# Shaping a miniprotein against FliJ

The target is FliJ, a helical protein of the bacterial flagellar export machinery. Its site comprises a helical stretch from R35 to L46, a loop from F49 to S54, and another helical stretch from Q58 to E79.

Target sequence: MKEQIDTLRRLAGVRGNRVREMLGRVNYQRGLCQRYRNNITGLNRLCGFVVPTSTALQRGNQQQYKATLFKMLALQQRELEVAEQTLERIQAELLQAMRGEKVLEHVIESRLEQWQAQLARQEQKIQDGLAAQAWWRGQD

The binder has 92 residues and meets this site with two helices.

Starting binder: SDDDMTDAEKELLGLLKELFPGIIGEIKALDAADKAADEADDDDDDDEKKAERKVVKAALLEQIDPLLKFAGFALPKGPAKNLKKEVEKGLS

The two are predicted to dock like this:
């Protein structure tokens, strides 16, 4: 019984480390998503800048400037989408790891109660045996 | 290198490096046009043309600081700092 409880506690330690690792990954991924959102906001602000154009060269330069900004915006939007999909996936994994840790916690508690009840029954048998021995000695 | 960037960050840096030389080159072309007009004592380069070049140059310069601030948010500190130094050198 005690060996089973010790084994389960070691497993709980492993699961606890997994939960801690996953929480760190979720926190990092949330930060990454927020960084991409901030970048998208910044690029949208930059798209609002206007330079006067009166020559074909100036118009061509503004077209290239705008095209480059749109490429940067599209890049950040793609990265955000991928990062959000990853965040959703690892959040689900964290939830499952936490549920597994909780289930194991309940198993350990149940085994501890069984072991304590077993020890109590063993102590009662010893006390019953001592009382029987005292009874027998007193008959003589 | 120890300045590891993601593929996306490398692409973004490349796009920024395309953008600033265009802006700086346009500013320098406007300055060169002013200098050439002054040296040639060119009567065809009137006050209206000079005023237009001044307005366009001011608009181009207005783009620099917001772009550098964006680069500082979007890129690791090292590459962003190097980009800023190159831009400042190009403008001087």
């Amino acid at each position: 019984m005690k060996e089973q409880i010790d084994t389960l506690r070691r497993l709980a330690g492993v699961r606890g480390n997994r939960v801690r690792e996953m929480l760190g990954r979720v926190n990092y991924q949330r930060g990454l998503c927020q960084r991409y959102r901030n970048n998208i906001t910044g690029l949208n602000r930059l798209c609002g800048f206007v330079v006067p154009t009166s020559t074909a060269l100036q118009r061509g330069n503004q077209q290239q400037y705008k095209a480059t900004l749109f490429k940067m915006l599209a890049l950040q939007q793609r990265e955000l989408e991928v990062a959000e999909q990853t965040l959703e996936r690892i959040q689900a994994e964290l939830l499952q790891a936490m549920r597994g840790e909780k289930v194991l916690e309940h198993v350990i508690e149940s085994r501890l109660e069984q072991w304590q009840a077993q020890l109590a029954r063993q102590e009662q048998k010893i006390q019953d045996g001592l009382a029987a021995q005292a009874w027998w000695r007193g008959q003589d | 290198s120890d300045d590891d960037m993601t593929d996306a960050e490398k692409e973004l840096l490349g796009l920024l490096k395309e953008l600033f030389p265009g802006i700086i080159g346009e500013i320098k072309a406007l300055d060169a046009a002013d200098k050439a007009a002054d040296e040639a004592d060119d009567d065809d380069d009137d006050d209206e043309k000079k005023a237009e070049r001044k307005v366009v140059k001011a608009a181009l310069l207005e783009q620099i600081d917001p772009l550098l601030k964006f680069a500082g948010f979007a890129l690791p500190k090292g590459p962003a700092k190097n980009l800023k130094k190159e831009v400042e050198k190009g403008l001087s």

Every structure and binding outcome here is computed, not measured. Mutations are always in the binder, and each variant is built on and compared with the current lead, initially the starting design.

## Helix 1 and the target's N61 to M72

What does E26F do to the starting design?

E26, in helix 1, hydrogen-bonds to target N61 and rests against it. Predicted affinity is much lower, and no reliable complex emerges. Phenylalanine cannot make that side-chain hydrogen bond, which may matter in this setting.

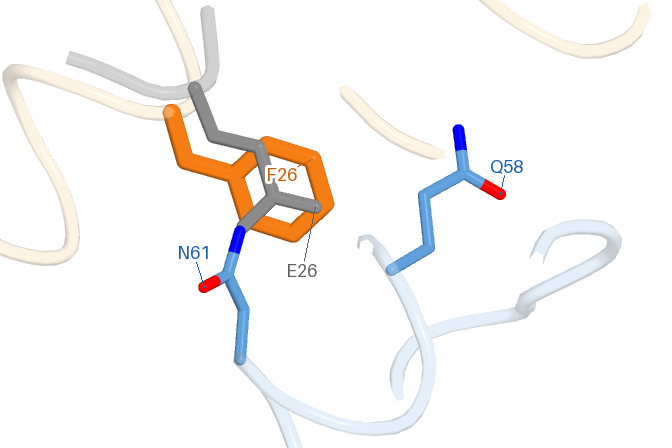
E26F near target Q58 and N61, with the old side chain gray, the new one orange and target residues blue. The close-ups each come from a single predicted structure, whose polar contacts are dashed; a bond that most other predictions lack is treated as absent in the text.

How does L15F+L19F+F73Y+A74P fare?

In helix 1, L15 contacts target T68, K71 and M72, and L19 contacts target Y65 and T68. In helix 2, F73 grazes target R35 and N39, and A74 grazes N39. The variant comes out far behind in the prediction, with its placement uncertain. Two rings could crowd the leucine sites and proline could distort helix 2, but neither effect is isolated.

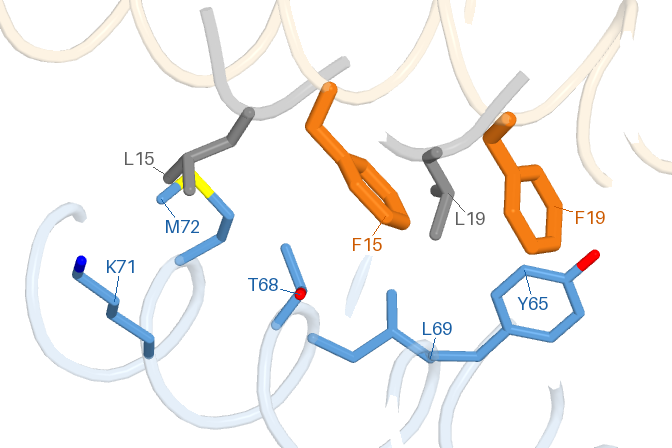
L15F and L19F with target Y65, T68, L69, K71 and M72.

## Contacts along both helices

What follows from E11S+E52V+Q63M+A74R?

E11 lies against target L75, E52 hydrogen-bonds to target S54, Q63 meets target F49 and Y65, and A74 brushes target N39. Computed binding goes down sharply, leaving no dependable pose. Valine cannot keep the bond to S54, though any of the four mutations could be responsible.

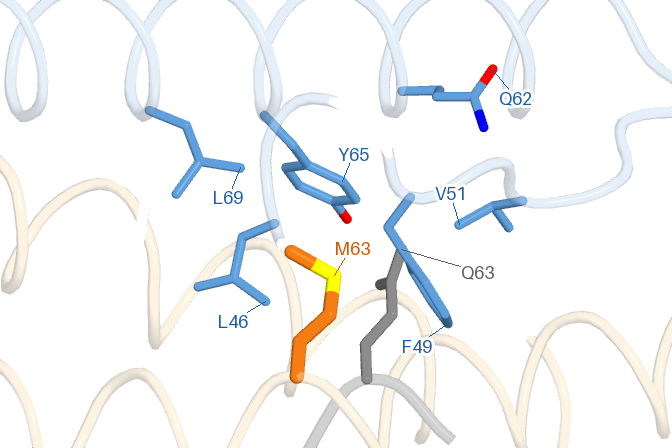
Q63M with target L46, F49, V51 and Y65.

And A8N+E26N+E52T+F70G?

A8 touches target E79, while E26 and E52 bond to target N61 and S54. F70 nestles among target N39, L43, L46 and M72. This variant is predicted to bind much worse and has no convincing placement. Glycine removes a large hydrophobic contact and tends to destabilize helices, making it a plausible but unproven cause.

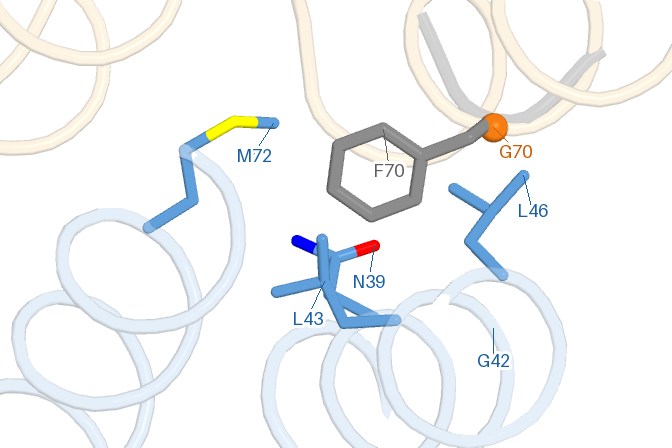
F70G, laid onto the lead's pose, with target N39, L43, L46 and M72.

What does E26N do alone?

The glutamate it replaces both touches and hydrogen-bonds to target N61. Predicted affinity is far lower. Yet N26 keeps both interactions, and binder E11 gains a salt bridge with target R78, while binder A59 and P66 lose contact with target V51 and F49. The local contacts do not explain so large a drop, but a bond to N61 is apparently not enough.

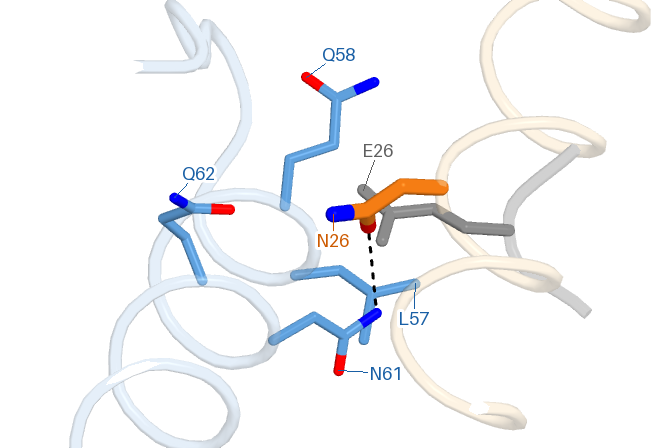
E26N with target Q58, N61 and Q62.

Where does L15V+V56Q+A59I+Q63L land?

L15 sits against target T68, K71 and M72. On helix 2, V56 meets target Q58, A59 meets target V51, and Q63 meets target F49 and Y65. The combination is predicted to bind far more weakly, with no trustworthy complex. Valine shortens the reach of position 15 and isoleucine adds bulk beside the loop, but their effects cannot be separated.

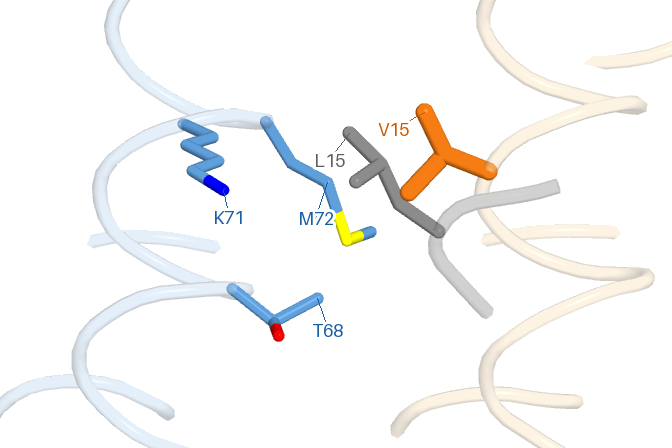
L15V with target T68, K71 and M72.

## Around the target's F49 and Y65

What about Q63L by itself?

Q63 holds a polar amide against the rings of target F49 and Y65. The variant comes out ahead in the prediction and becomes the current lead. L63 contacts F49, and a nonpolar side chain probably suits this aromatic surface better. Elsewhere, binder L19 reaches target L69, and both E26 and the backbone of binder G22 hydrogen-bond to Y65, although binder P66 loses F49. The previous variant's drop therefore seems to depend on its other mutations.

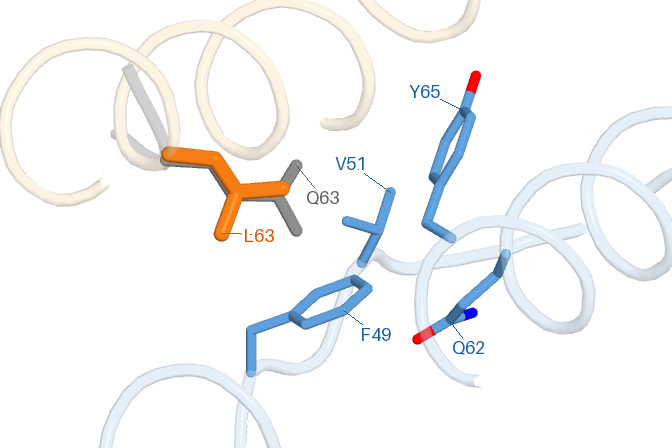
Q63L with target F49, V51, Q62 and Y65.

How does the lead respond to E26A+V55I+L67V+F70H?

E26 now bonds to target N61 and Y65. V55 touches target P52, L67 touches target L46, and F70 contacts target N39, L43 and M72. Computed binding falls steeply, and the pose is unresolved. Alanine gives up two hydrogen bonds and histidine brings polarity to a largely hydrophobic patch, so either could contribute.

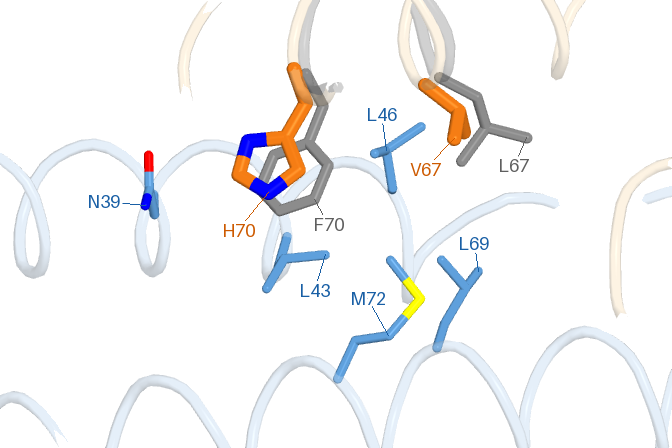
F70H and L67V, laid onto the lead's pose, with target N39, L43, L46 and M72.

What does E26F do with L63 in place?

Here it removes a glutamate bonded to both N61 and Y65 of the target. The variant is predicted to bind much worse, again without a reliable complex. L63 alone evidently does not make up for the exchange.

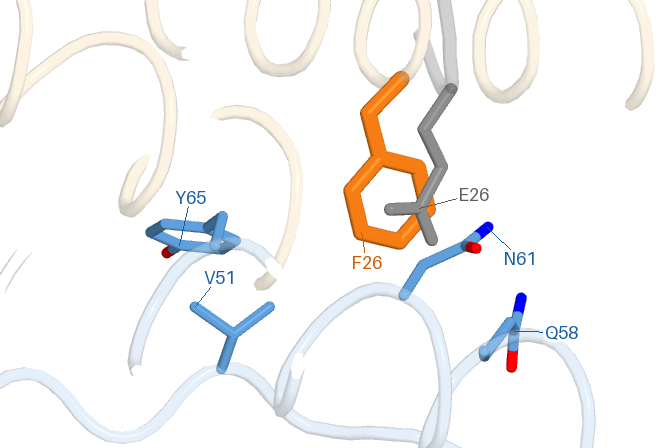
E26F with target V51, Q58, N61 and Y65.

## The target's loop

What is the effect of A59S?

The methyl group of A59 rests on target V51. Predicted affinity is lower. S59 still touches V51, while binder P66 gains contact with target L46 and binder F73 loses target N38. A hydroxyl may be a poorer neighbor for valine, at least in this lead.

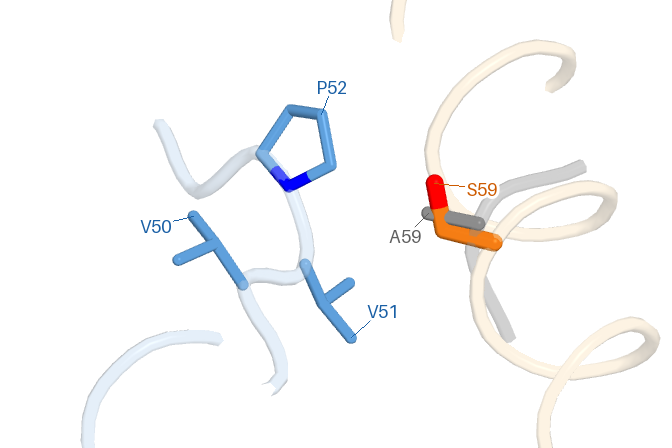
A59S with target V50, V51 and P52.

What happens with E52Q?

E52 hydrogen-bonds to S54 in the target's loop. Computed binding goes down a long way, and no credible pose remains. Glutamine is similar in size but uncharged, so the carboxylate may matter, either for that bond or for the binder's own structure.

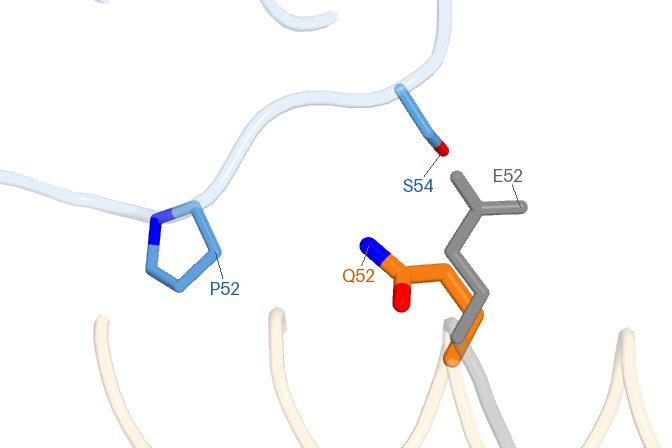
E52Q with target P52 and S54.

How does L63F compare with the lead?

L63 lies against target F49. Predicted affinity is essentially unchanged, so leucine stays. F63 touches target L46 as well as F49, but binder L60 loses target Y65. The position seems to accept either hydrophobic side chain, with no net gain from the larger one.

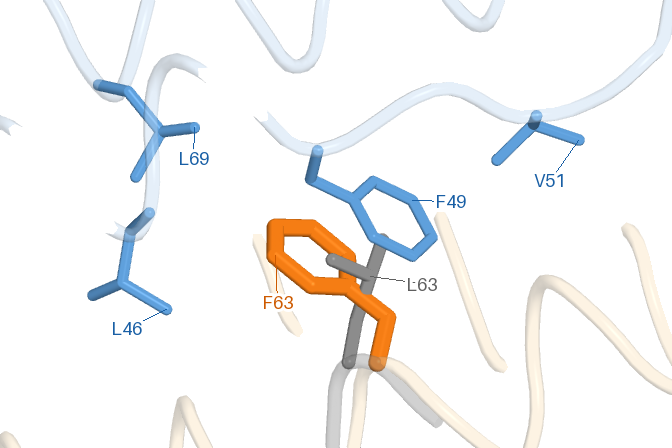
L63F with target L46, F49, V51 and L69.

## From the loop to the target's E79

What comes of A8R+L19Q+E52R+A74V?

A8 contacts target E79, and L19 fits among target Y65, T68 and L69. E52 bonds to target S54, and A74 skims target N39. The variant falls far behind in the prediction and cannot be placed with confidence. Putting an amide at the hydrophobic position 19 and reversing the charge at 52 are both plausible causes.

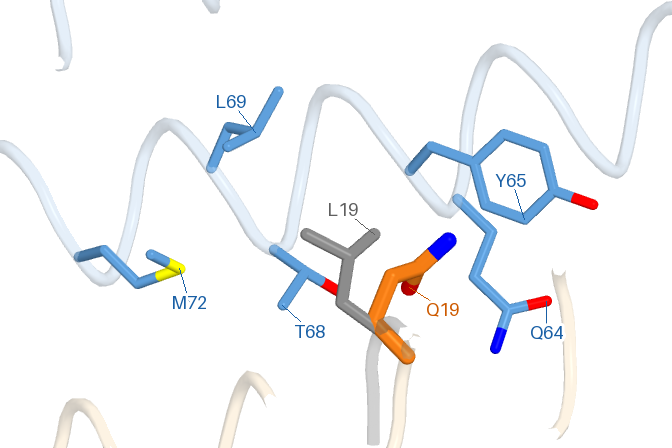
L19Q, laid onto the lead's pose, with target Y65, T68, L69 and M72.

What does E11L+E18N+V55M+A59I bring?

E11 touches target L75, and E18 only grazes target Q64 and T68. V55 and A59 meet target P52 and V51, respectively. Predicted affinity is much lower, with no settled pose. Larger side chains may crowd the loop. Both variants containing A59I do poorly in the prediction, but it is never tested alone.

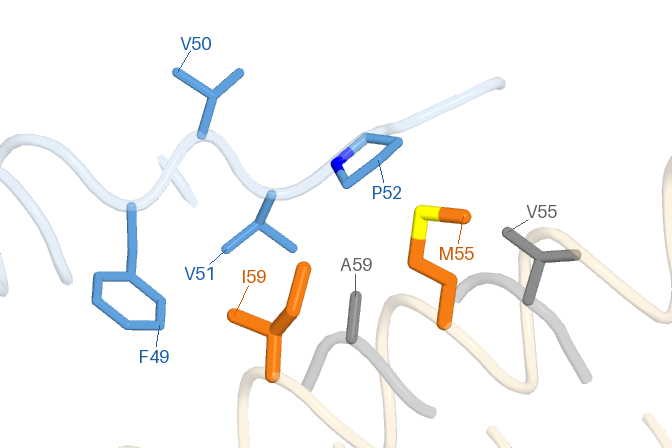
A59I and V55M with target F49, V50, V51 and P52.

How does E26F+A59S+P66Q+L67V turn out?

E26 bonds to target N61 and Y65, and A59 touches target V51. L67 contacts target L46, which P66 just brushes. This variant is predicted to bind more tightly and becomes the current lead.

F26 spreads across target Q58, N61, Q62 and Y65. S59 and V67 keep their predecessors' partners, and Q66 lightly touches target L46 and F49. Binder E18 gains contact with target T68 and a salt bridge with K71, and binder L19 reaches target M72. Binder G22 and L60 lose their links to Y65, and binder V55 loses target P52.

Since E26F and A59S each lower predicted affinity alone, context matters. Replacing proline may relax helix 2 and let the interface settle around the new ring, but no single mutation can be credited.

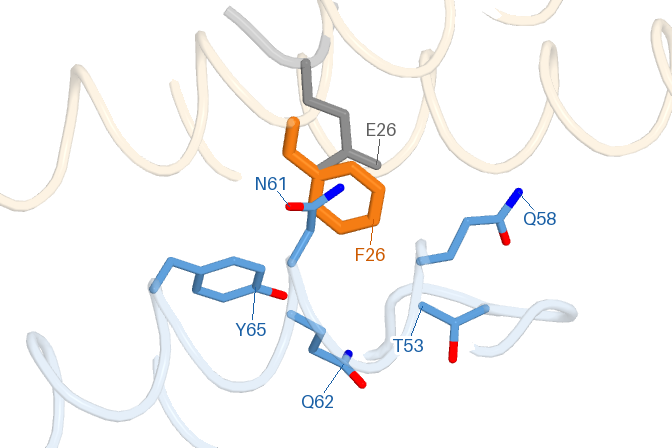
E26F with target Q58, N61, Q62 and Y65.

What does E11L do on its own?

E11 rests against target L75. Computed binding holds about level, and the lead keeps E11. L11 makes the same contact, suggesting that glutamate's carbon chain already serves this spot about as well as leucine.

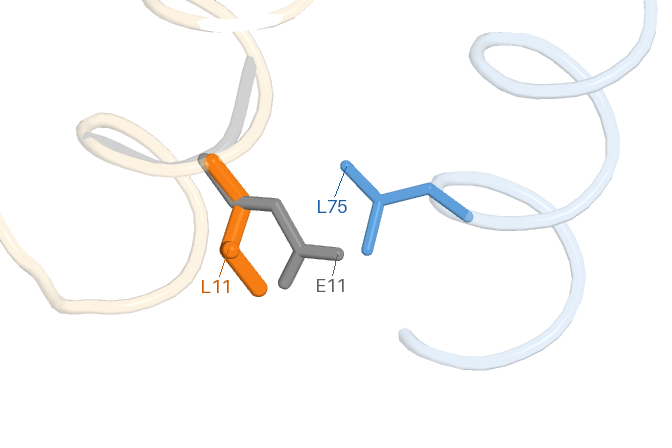
E11L with target L75.

## The whole interface

The best design carries E26F+A59S+Q63L+P66Q+L67V. It is predicted to bind far better than the starting design, and its modelled interface is confident.

Final binder: SDDDMTDAEKELLGLLKELFPGIIGFIKALDAADKAADEADDDDDDDEKKAERKVVKASLLELIDQVLKFAGFALPKGPAKNLKKEVEKGLS

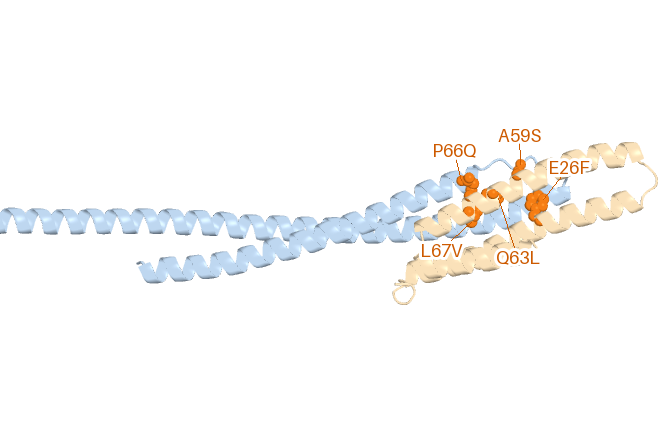
The final complex, with the target pale blue, the binder pale orange and side chains that differ from the start as orange spheres.

The predictions favor a hydrophobic core. Binder L12, L15, L16, L19 and I23 cover the target's face from Y65 to L75, while V67 and F70 cover the patch around target L46, though none is tested alone. The clearest single gain comes at position 63, beside target F49, where leucine is favored over glutamine and phenylalanine does about as well.

At the margins, the predictions favor glutamate over glutamine at binder position 52, and the final model pairs binder E18 with target K71. Position 11 accepts glutamate or leucine. Position 59 is small in every lead, with serine favored only in combination. Position 26 favors glutamate among single changes, and phenylalanine only alongside S59, Q66 and V67.

The predictions argue against making E26F, E26N, E52Q or A59S in isolation. More tentatively, since the evidence comes from combined mutations, they discourage bulk at position 59, polar replacements at 19 and 70, and removing the ring of F70.